A binder for this site had to cover a nonpolar patch of phenylalanine, proline and leucine while accommodating the acidic and basic side chains around it. Burying nonpolar surface is generally favorable, but a polar group that loses its water needs a new partner. The target was an OmpR/PhoB-type domain-containing protein from Bacillales.

Target sequence: MSALLRRRTPKSTIEVDGLLWDEDRFELTYGKHFIKLTPKEFLMVGHLMKNTNKVFTREQLIQLIWGFDSETEGRTIDSHVRNVREKIRQSGFPINDHFITVWGMGYKWIHEME

Starting design, a helical minibinder of 85 residues: MKEEVKILIEILEKILNAIENGDDEKFEKETKKLEKEAKKMSKKDREKGLEYLKEIKKYYKDERMKRIIRNYVKHQIRELKKMLQ

Here is the predicted structure of the unmutated complex.
Amino acid sequence: MSALLRRRTPKSTIEVDGLLWDEDRFELTYGKHFIKLTPKEFLMVGHLMKNTNKVFTREQLIQLIWGFDSETEGRTIDSHVRNVREKIRQSGFPINDHFITVWGMGYKWIHEME
Amino acid sequence: MKEEVKILIEILEKILNAIENGDDEKFEKETKKLEKEAKKMSKKDREKGLEYLKEIKKYYKDERMKRIIRNYVKHQIRELKKMLQ
């Protein structure tokens, strides 16, 4: 029965800069702080954390999170980003150093490798 | 207080089952029950509950969101069960 005691399925978690995103648990945490997000906010954060240092245009984020036929406007994305930044900031994570606006283009999650 | 939490857990477990099985009738029935319970709460908790329910209903039929919505509901069940401890 030792095979039944093996690890769970492949990990659905990402940890970047101390922020832990866990899809299977629907949890975003920084240290002991749980950061409550809506489903779409949770997806957006996960996608950005999987693709650090890449600029995503507002249209790219809309497509990735809502799909090609989305009715979501670009300003709606800005509202989601503002809400996410505030929720993460309240945990003490230095969100303004990581989740940045690339003026005129969109958004980026900065991570300094090594 | 514990009875109210137990009622919410029971409803959410049925919603989770409906999501997993694609049971549209059960989903509609149980989300109506959840709405009814949310409307009994204080203003702040009522707003949170209705907003939570809106998110589940909005994405229930979205296949891309099925796993996320399932986990969103499972997380809420875990949190409520902690309140019974």

Every structure and binding outcome here came from computational prediction, with nothing measured at the bench. The binder met the target through helices 3 and 4. Each new design was made from the best so far, the incumbent, and compared with it. All changes refer to binder residues.

The first change, R64→M in helix 4, replaced an arginine that grazed the target from Q63 to G67. It was predicted to impair binding. The binder could no longer be placed reliably, perhaps because methionine cannot donate hydrogen bonds to the backbone exposed at that helix end.

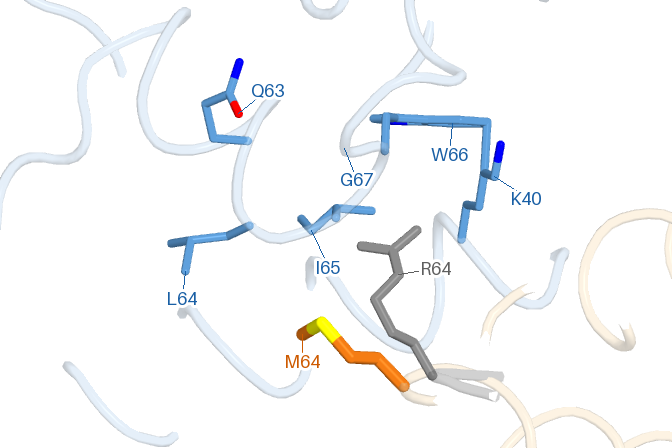
R64→M near target Q63 to G67, with the old side chain gray, the new one orange and target residues blue. These views use one predicted model apiece and draw its polar contacts as dashes; the description keeps to bonds found in a majority of the models.

K43→R altered a helix 3 lysine with no lasting target contact. Predicted binding stayed about the same, and the starting design remained the incumbent. The arginine found no partner either, although binder E55 now touched target T38.

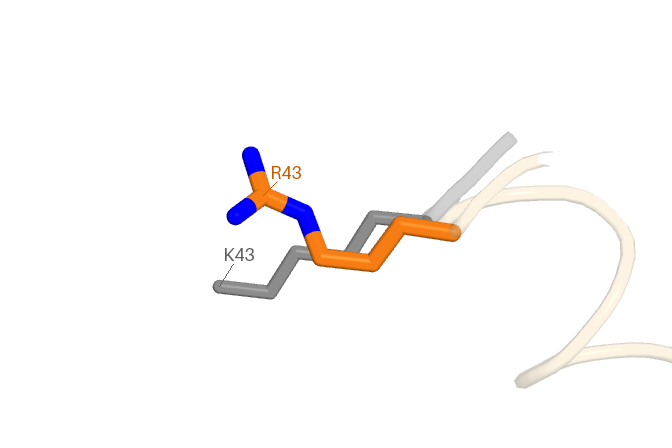
K43→R, with no target residue close enough to show.

In helix 4, H75→K replaced a histidine resting against target E27. This was predicted to improve binding, and the design became the incumbent. The lysine lay against target F26 and formed a salt bridge with E27. Its flexible carbon chain and charged tip probably suited an aromatic ring beside an acid.

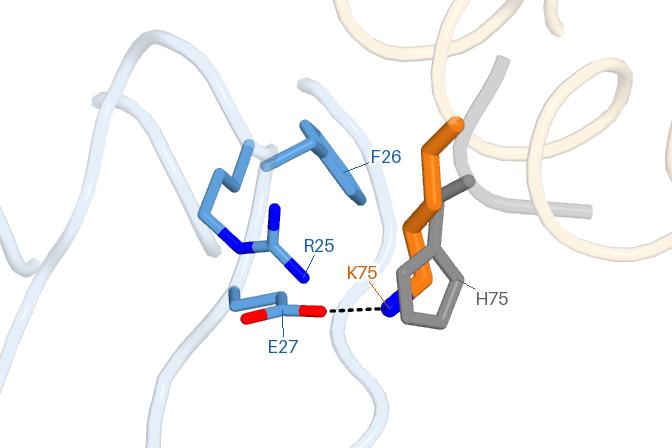
H75→K beside target R25, F26 and E27.

Y59→N and R70→A came together. The helix 3 tyrosine had leaned on target K40, while the helix 4 arginine had no regular partner. The pair was predicted to improve binding and was carried forward. N59 hydrogen-bonded to K40 and A70 stayed clear of the target. An amide oxygen suits a lysine's charged tip, but neither change was tested alone.

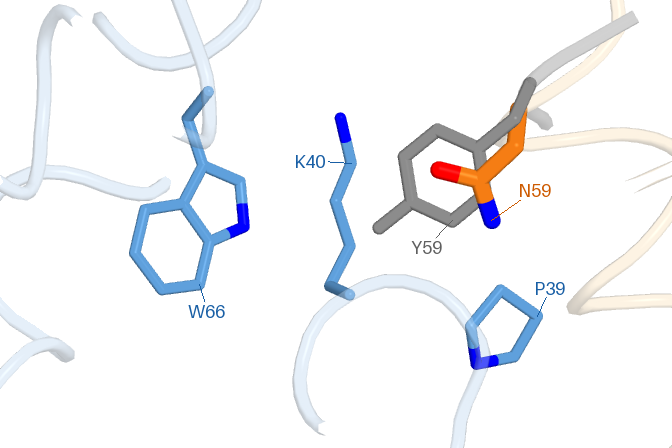
Y59→N near target P39, K40 and W66.

N71→R lengthened a helix 4 residue that hydrogen-bonded to the backbone of target E23 and touched D24. The change was predicted to impair binding severely. R71 kept the hydrogen bond and formed a salt bridge with D24, but binder R67 lost its own bridge to D24 and its close fit against E23. The arginines may have competed for one acidic patch, so the new salt bridge came at a neighbor's expense.

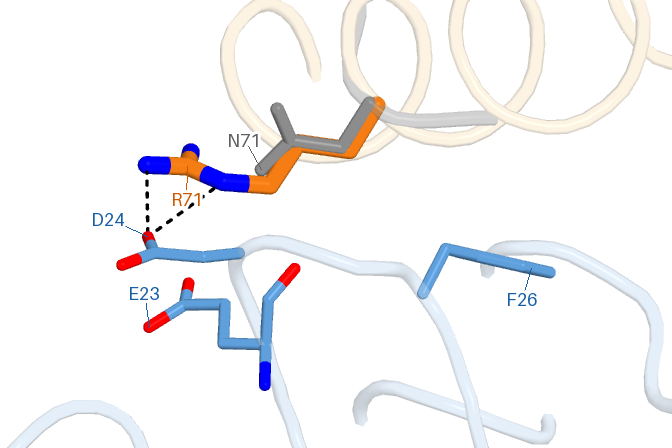
N71→R beside target E23, D24 and F26.

The next design combined K33→R, E55→Q, K58→E and K82→E. Of these, only E55 in helix 3 had steady contacts, with target T38 and P39. Binding was predicted to improve, making this the incumbent. Q55 kept those contacts, and the other new residues made none. Binder D62 and K75 lost salt bridges to target K40 and E27, and R64 lost a hydrogen bond to the backbone of target W66. The contacts did not explain the gain.

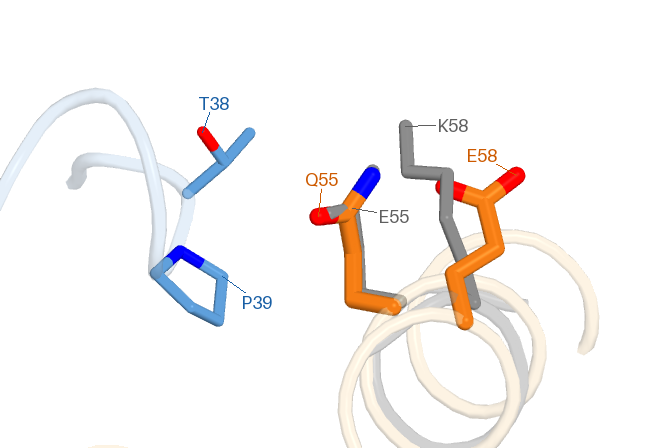
E55→Q and K58→E, with target T38 and P39.

R64→K and R78→Y replaced two helix 4 arginines. R64 had hydrogen-bonded to the backbone of target Q63, L64 and I65; R78 had done so at target R25 and formed a salt bridge with E27. Together they were predicted to impair binding. K64 kept only the hydrogen bond to I65 and sat near the like-charged target K40, while Y78 lost touch with the target. Binder D62 regained its bridge to K40, but that apparently could not replace the arginines' branched hydrogen-bonding groups.

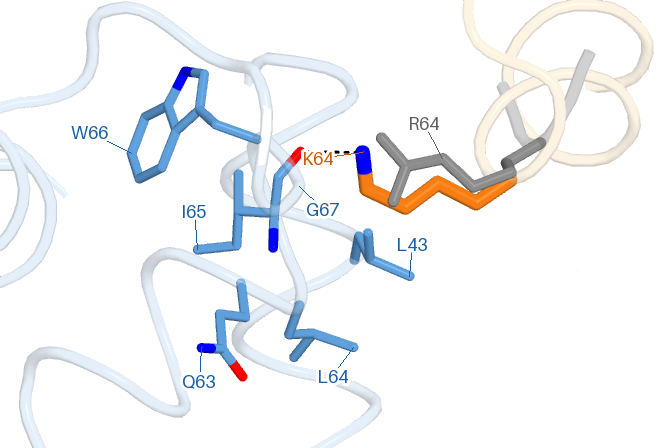
R64→K near target Q63, L64 and I65.

S42→P in a loop and K44→E in helix 3, both without target partners, accompanied Q55→E and K75→H. Q55 had touched target T38 and P39, and K75 target F26 and E27. This design was predicted to impair binding greatly. E55 kept its contacts, while H75 left F26, stayed against E27 and hydrogen-bonded to the backbone of target R25. Undoing the helpful lysine plausibly contributed, though the other changes may have mattered too.

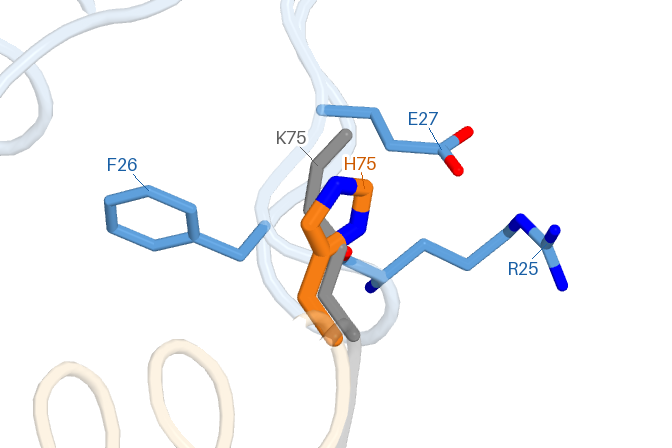
K75→H beside target R25, F26 and E27.

R64→Q and Y72→W changed the arginine bonded to the target backbone and a helix 4 tyrosine lying on target F26 and P39. The predicted result was much weaker binding. W72 kept those partners, but Q64 only brushed target L43 and L64. Binder Q55 lost its contacts, and R67 its bridge to target D24. Glutamine may have been too short, or the larger ring may have disturbed the fit.

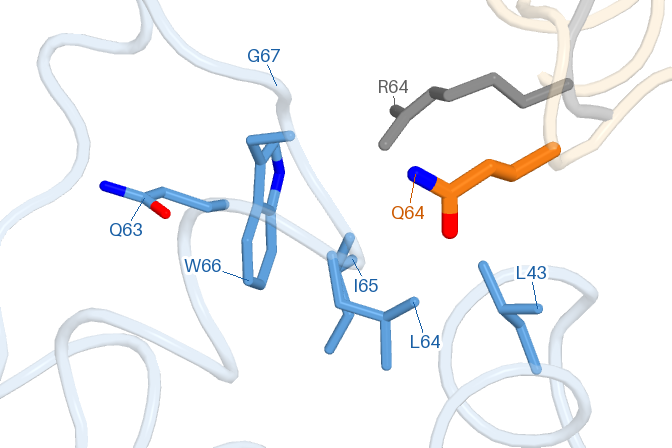
R64→Q near target L43, Q63, L64 and I65.

K6→R in helix 1, L53→A in helix 3 and K61→R in a loop all involved residues without persistent target contacts. They left predicted binding essentially unchanged and were not kept. The replacements also made no contacts, and binder R78 merely eased away from target R25.

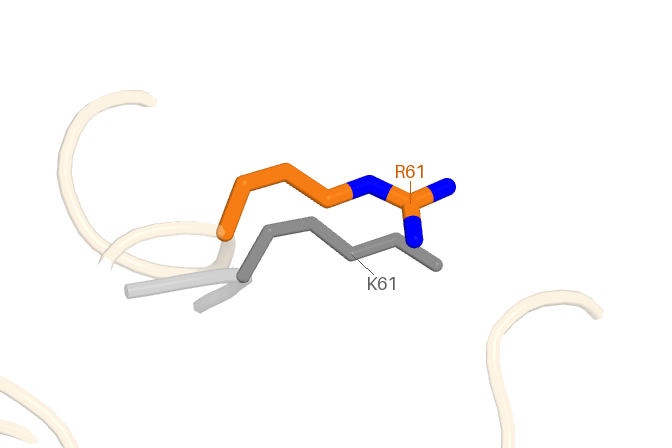
K61→R, with no target residue within drawing range.

Q55→G, M65→F and I68→S addressed residues that all touched target P39. Q55 also met target T38, while in helix 4 M65 reached target K40 and L43, and I68 reached F26 and L43. The combination was predicted to impair binding sharply, and no dependable arrangement of the complex emerged. Serine and glycine probably left nonpolar surface uncovered, and a rigid ring may have fitted less well than methionine.

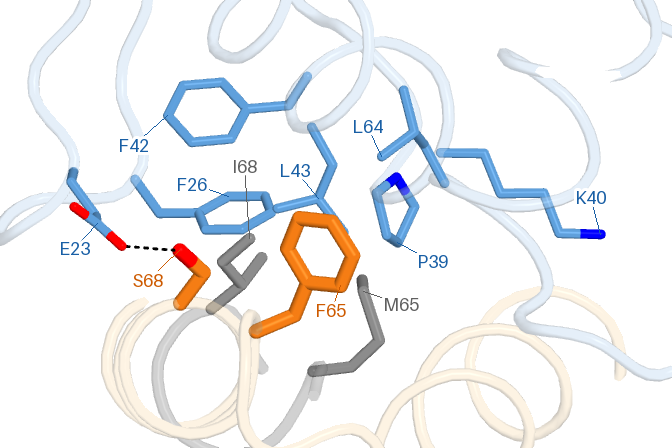
M65→F and I68→S near target F26, P39, F42 and L43.

Another design carried Q55→E, N59→Y and I69→V. Q55 had touched target T38 and P39, N59 had hydrogen-bonded to K40, and I69 in helix 4 had rested on P39. A large loss of binding was predicted. Y59 lay against P39 and K40 without the hydrogen bond, E55 kept only T38, and the shorter V69 fell out of contact. These losses probably outweighed a new salt bridge from binder E58 to target K40.

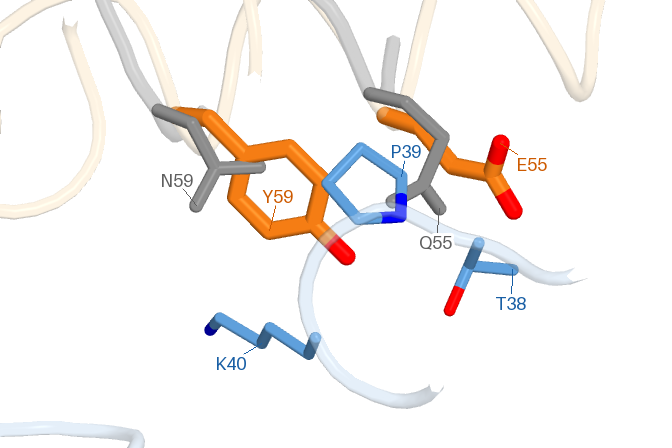
N59→Y and Q55→E beside target T38, P39 and K40.

R64→M, M65→R, I69→R and K75→R all lay in helix 4. The old residues had held, respectively, the target's Q63 to I65 backbone, its P39, K40 and L43, its P39, and its F26 and E27. The set was predicted to impair binding heavily. The binder sat differently, with R65 and R69 at target E23, R75 against target Q60 and F68, and M64 skimming the nonpolar patch. Placing charges over that patch may have forced the move.

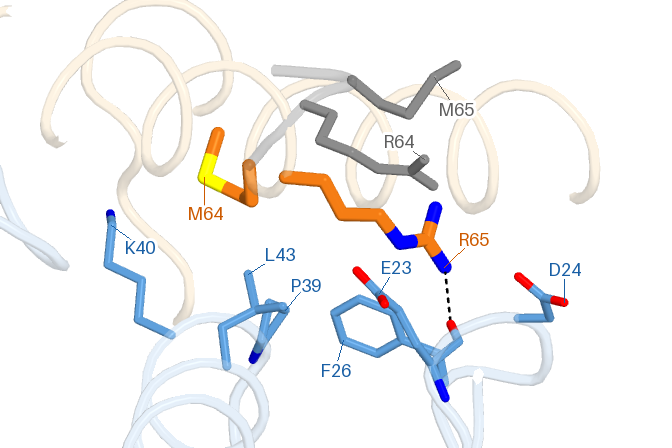
R64→M and M65→R near target E23, F26, P39 and L43, with the old binder laid onto the new pose.

D62→G, R64→Y, I68→L and Y72→H were introduced together. D62, in a loop, had lightly touched target K40 and I65, and R64 had bonded to the target backbone. I68 and Y72 had shared target F26 and P39, with I68 also reaching L43. Predicted binding fell steeply. With no trustworthy model of the complex, the loss could not be traced to any one change.

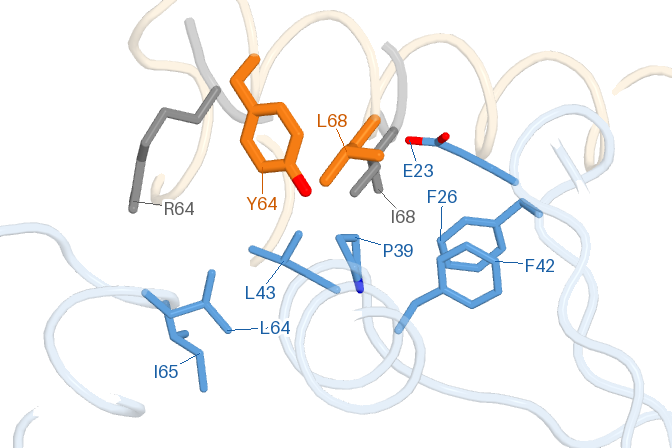
R64→Y and I68→L near target F26, P39, L43, L64 and I65, with the variant laid onto the earlier design's pose.

M1→S at the amino terminus, T31→A in helix 2 and D45→L in helix 3 replaced residues with no stable target contact. They were predicted to improve binding, giving a new incumbent. None of the new residues engaged the target. Binder K75 recovered its salt bridge with target E27, although M65 left target K40 and binder K48 approached the like-charged target K36. Any benefit was presumably indirect, perhaps because alanine and leucine favor helices.

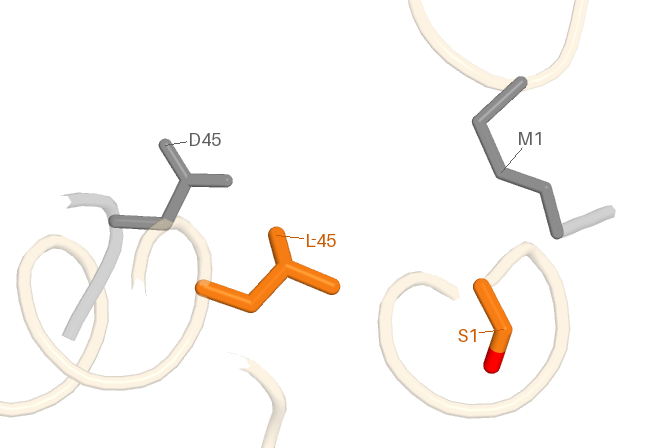
M1→S and D45→L, with no target residue near enough to appear.

R67→K and N71→D changed the helix 4 residues facing target E23 and D24. R67 had formed salt bridges with both, and N71 had hydrogen-bonded to the E23 backbone and touched D24. The pair was predicted to impair binding. K67 bridged only to D24, while D71 lost the hydrogen bond and placed its negative charge beside that same acid. Lost bonding and repulsion both probably contributed.

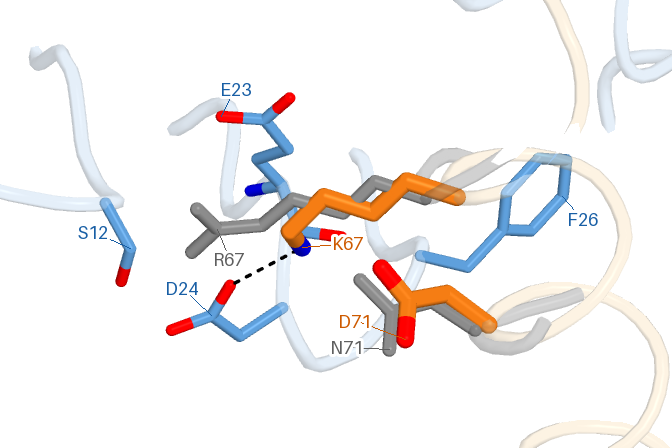
N71→D and R67→K beside target E23, D24 and F26.

Q55→W, E58→N, Y72→F and K75→R spanned helices 3 and 4. Q55 had touched target T38 and P39, E58 had grazed K40, Y72 had covered F26 and P39, and K75 had met F26 and E27. This design was predicted to impair binding substantially. F72 and R75 kept their predecessors' partners, but W55 retained only P39 and N58 had none. The binder shifted, breaking hydrogen bonds from N59 to target K40 and from R64 to target Q63 and L64. The bulky tryptophan was a possible cause, though it was not tested alone.

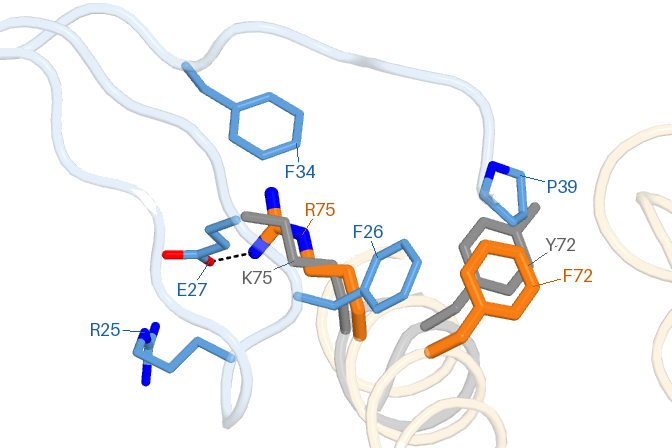
K75→R and Y72→F near target F26, E27 and P39.

The best design overall carried H75→K, Y59→N, R70→A, K33→R, E55→Q, K58→E, K82→E, M1→S, T31→A and D45→L. It was predicted to bind far better than the starting design, with a confidently modelled interface.

Final sequence: SKEEVKILIEILEKILNAIENGDDEKFEKEAKRLEKEAKKMSKKLREKGLEYLKQIKENYKDERMKRIIANYVKKQIRELKEMLQ

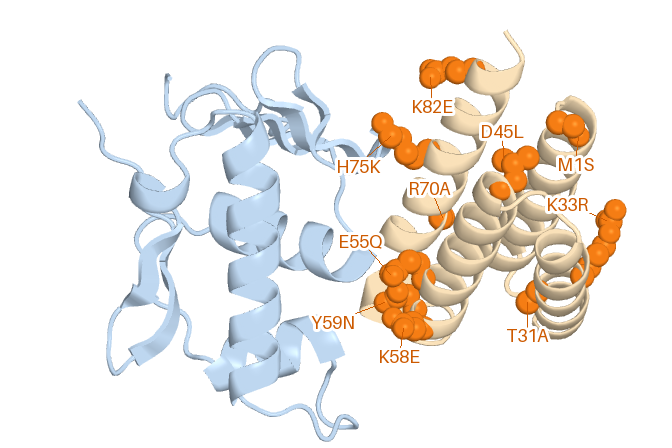
The whole final complex, with the target pale blue, the binder pale orange and side chains that differ from the start as orange spheres.

The predictions favored covering target F26, P39 and L43 with the binder's hydrophobic M65, I68 and I69 and aromatic Y72. Designs that shrank, enlarged or charged these residues fared much worse, though always with other changes present. Around this core, they favored arginine at binder position 64 for the target's Q63 to I65 backbone, R67 and a short, neutral N71 for target E23 and D24, K75 for target F26 and E27, and R78 for target E27 and the R25 backbone. In helix 3, the amides Q55 and N59 suited target T38, P39 and K40, although both arrived in combinations.

The predictions argued against replacing R64, putting either charge at binder position 71, and bringing charged side chains onto the nonpolar patch. They also favored preserving the existing hydrogen bonds and close fit over adding a salt bridge that displaced them.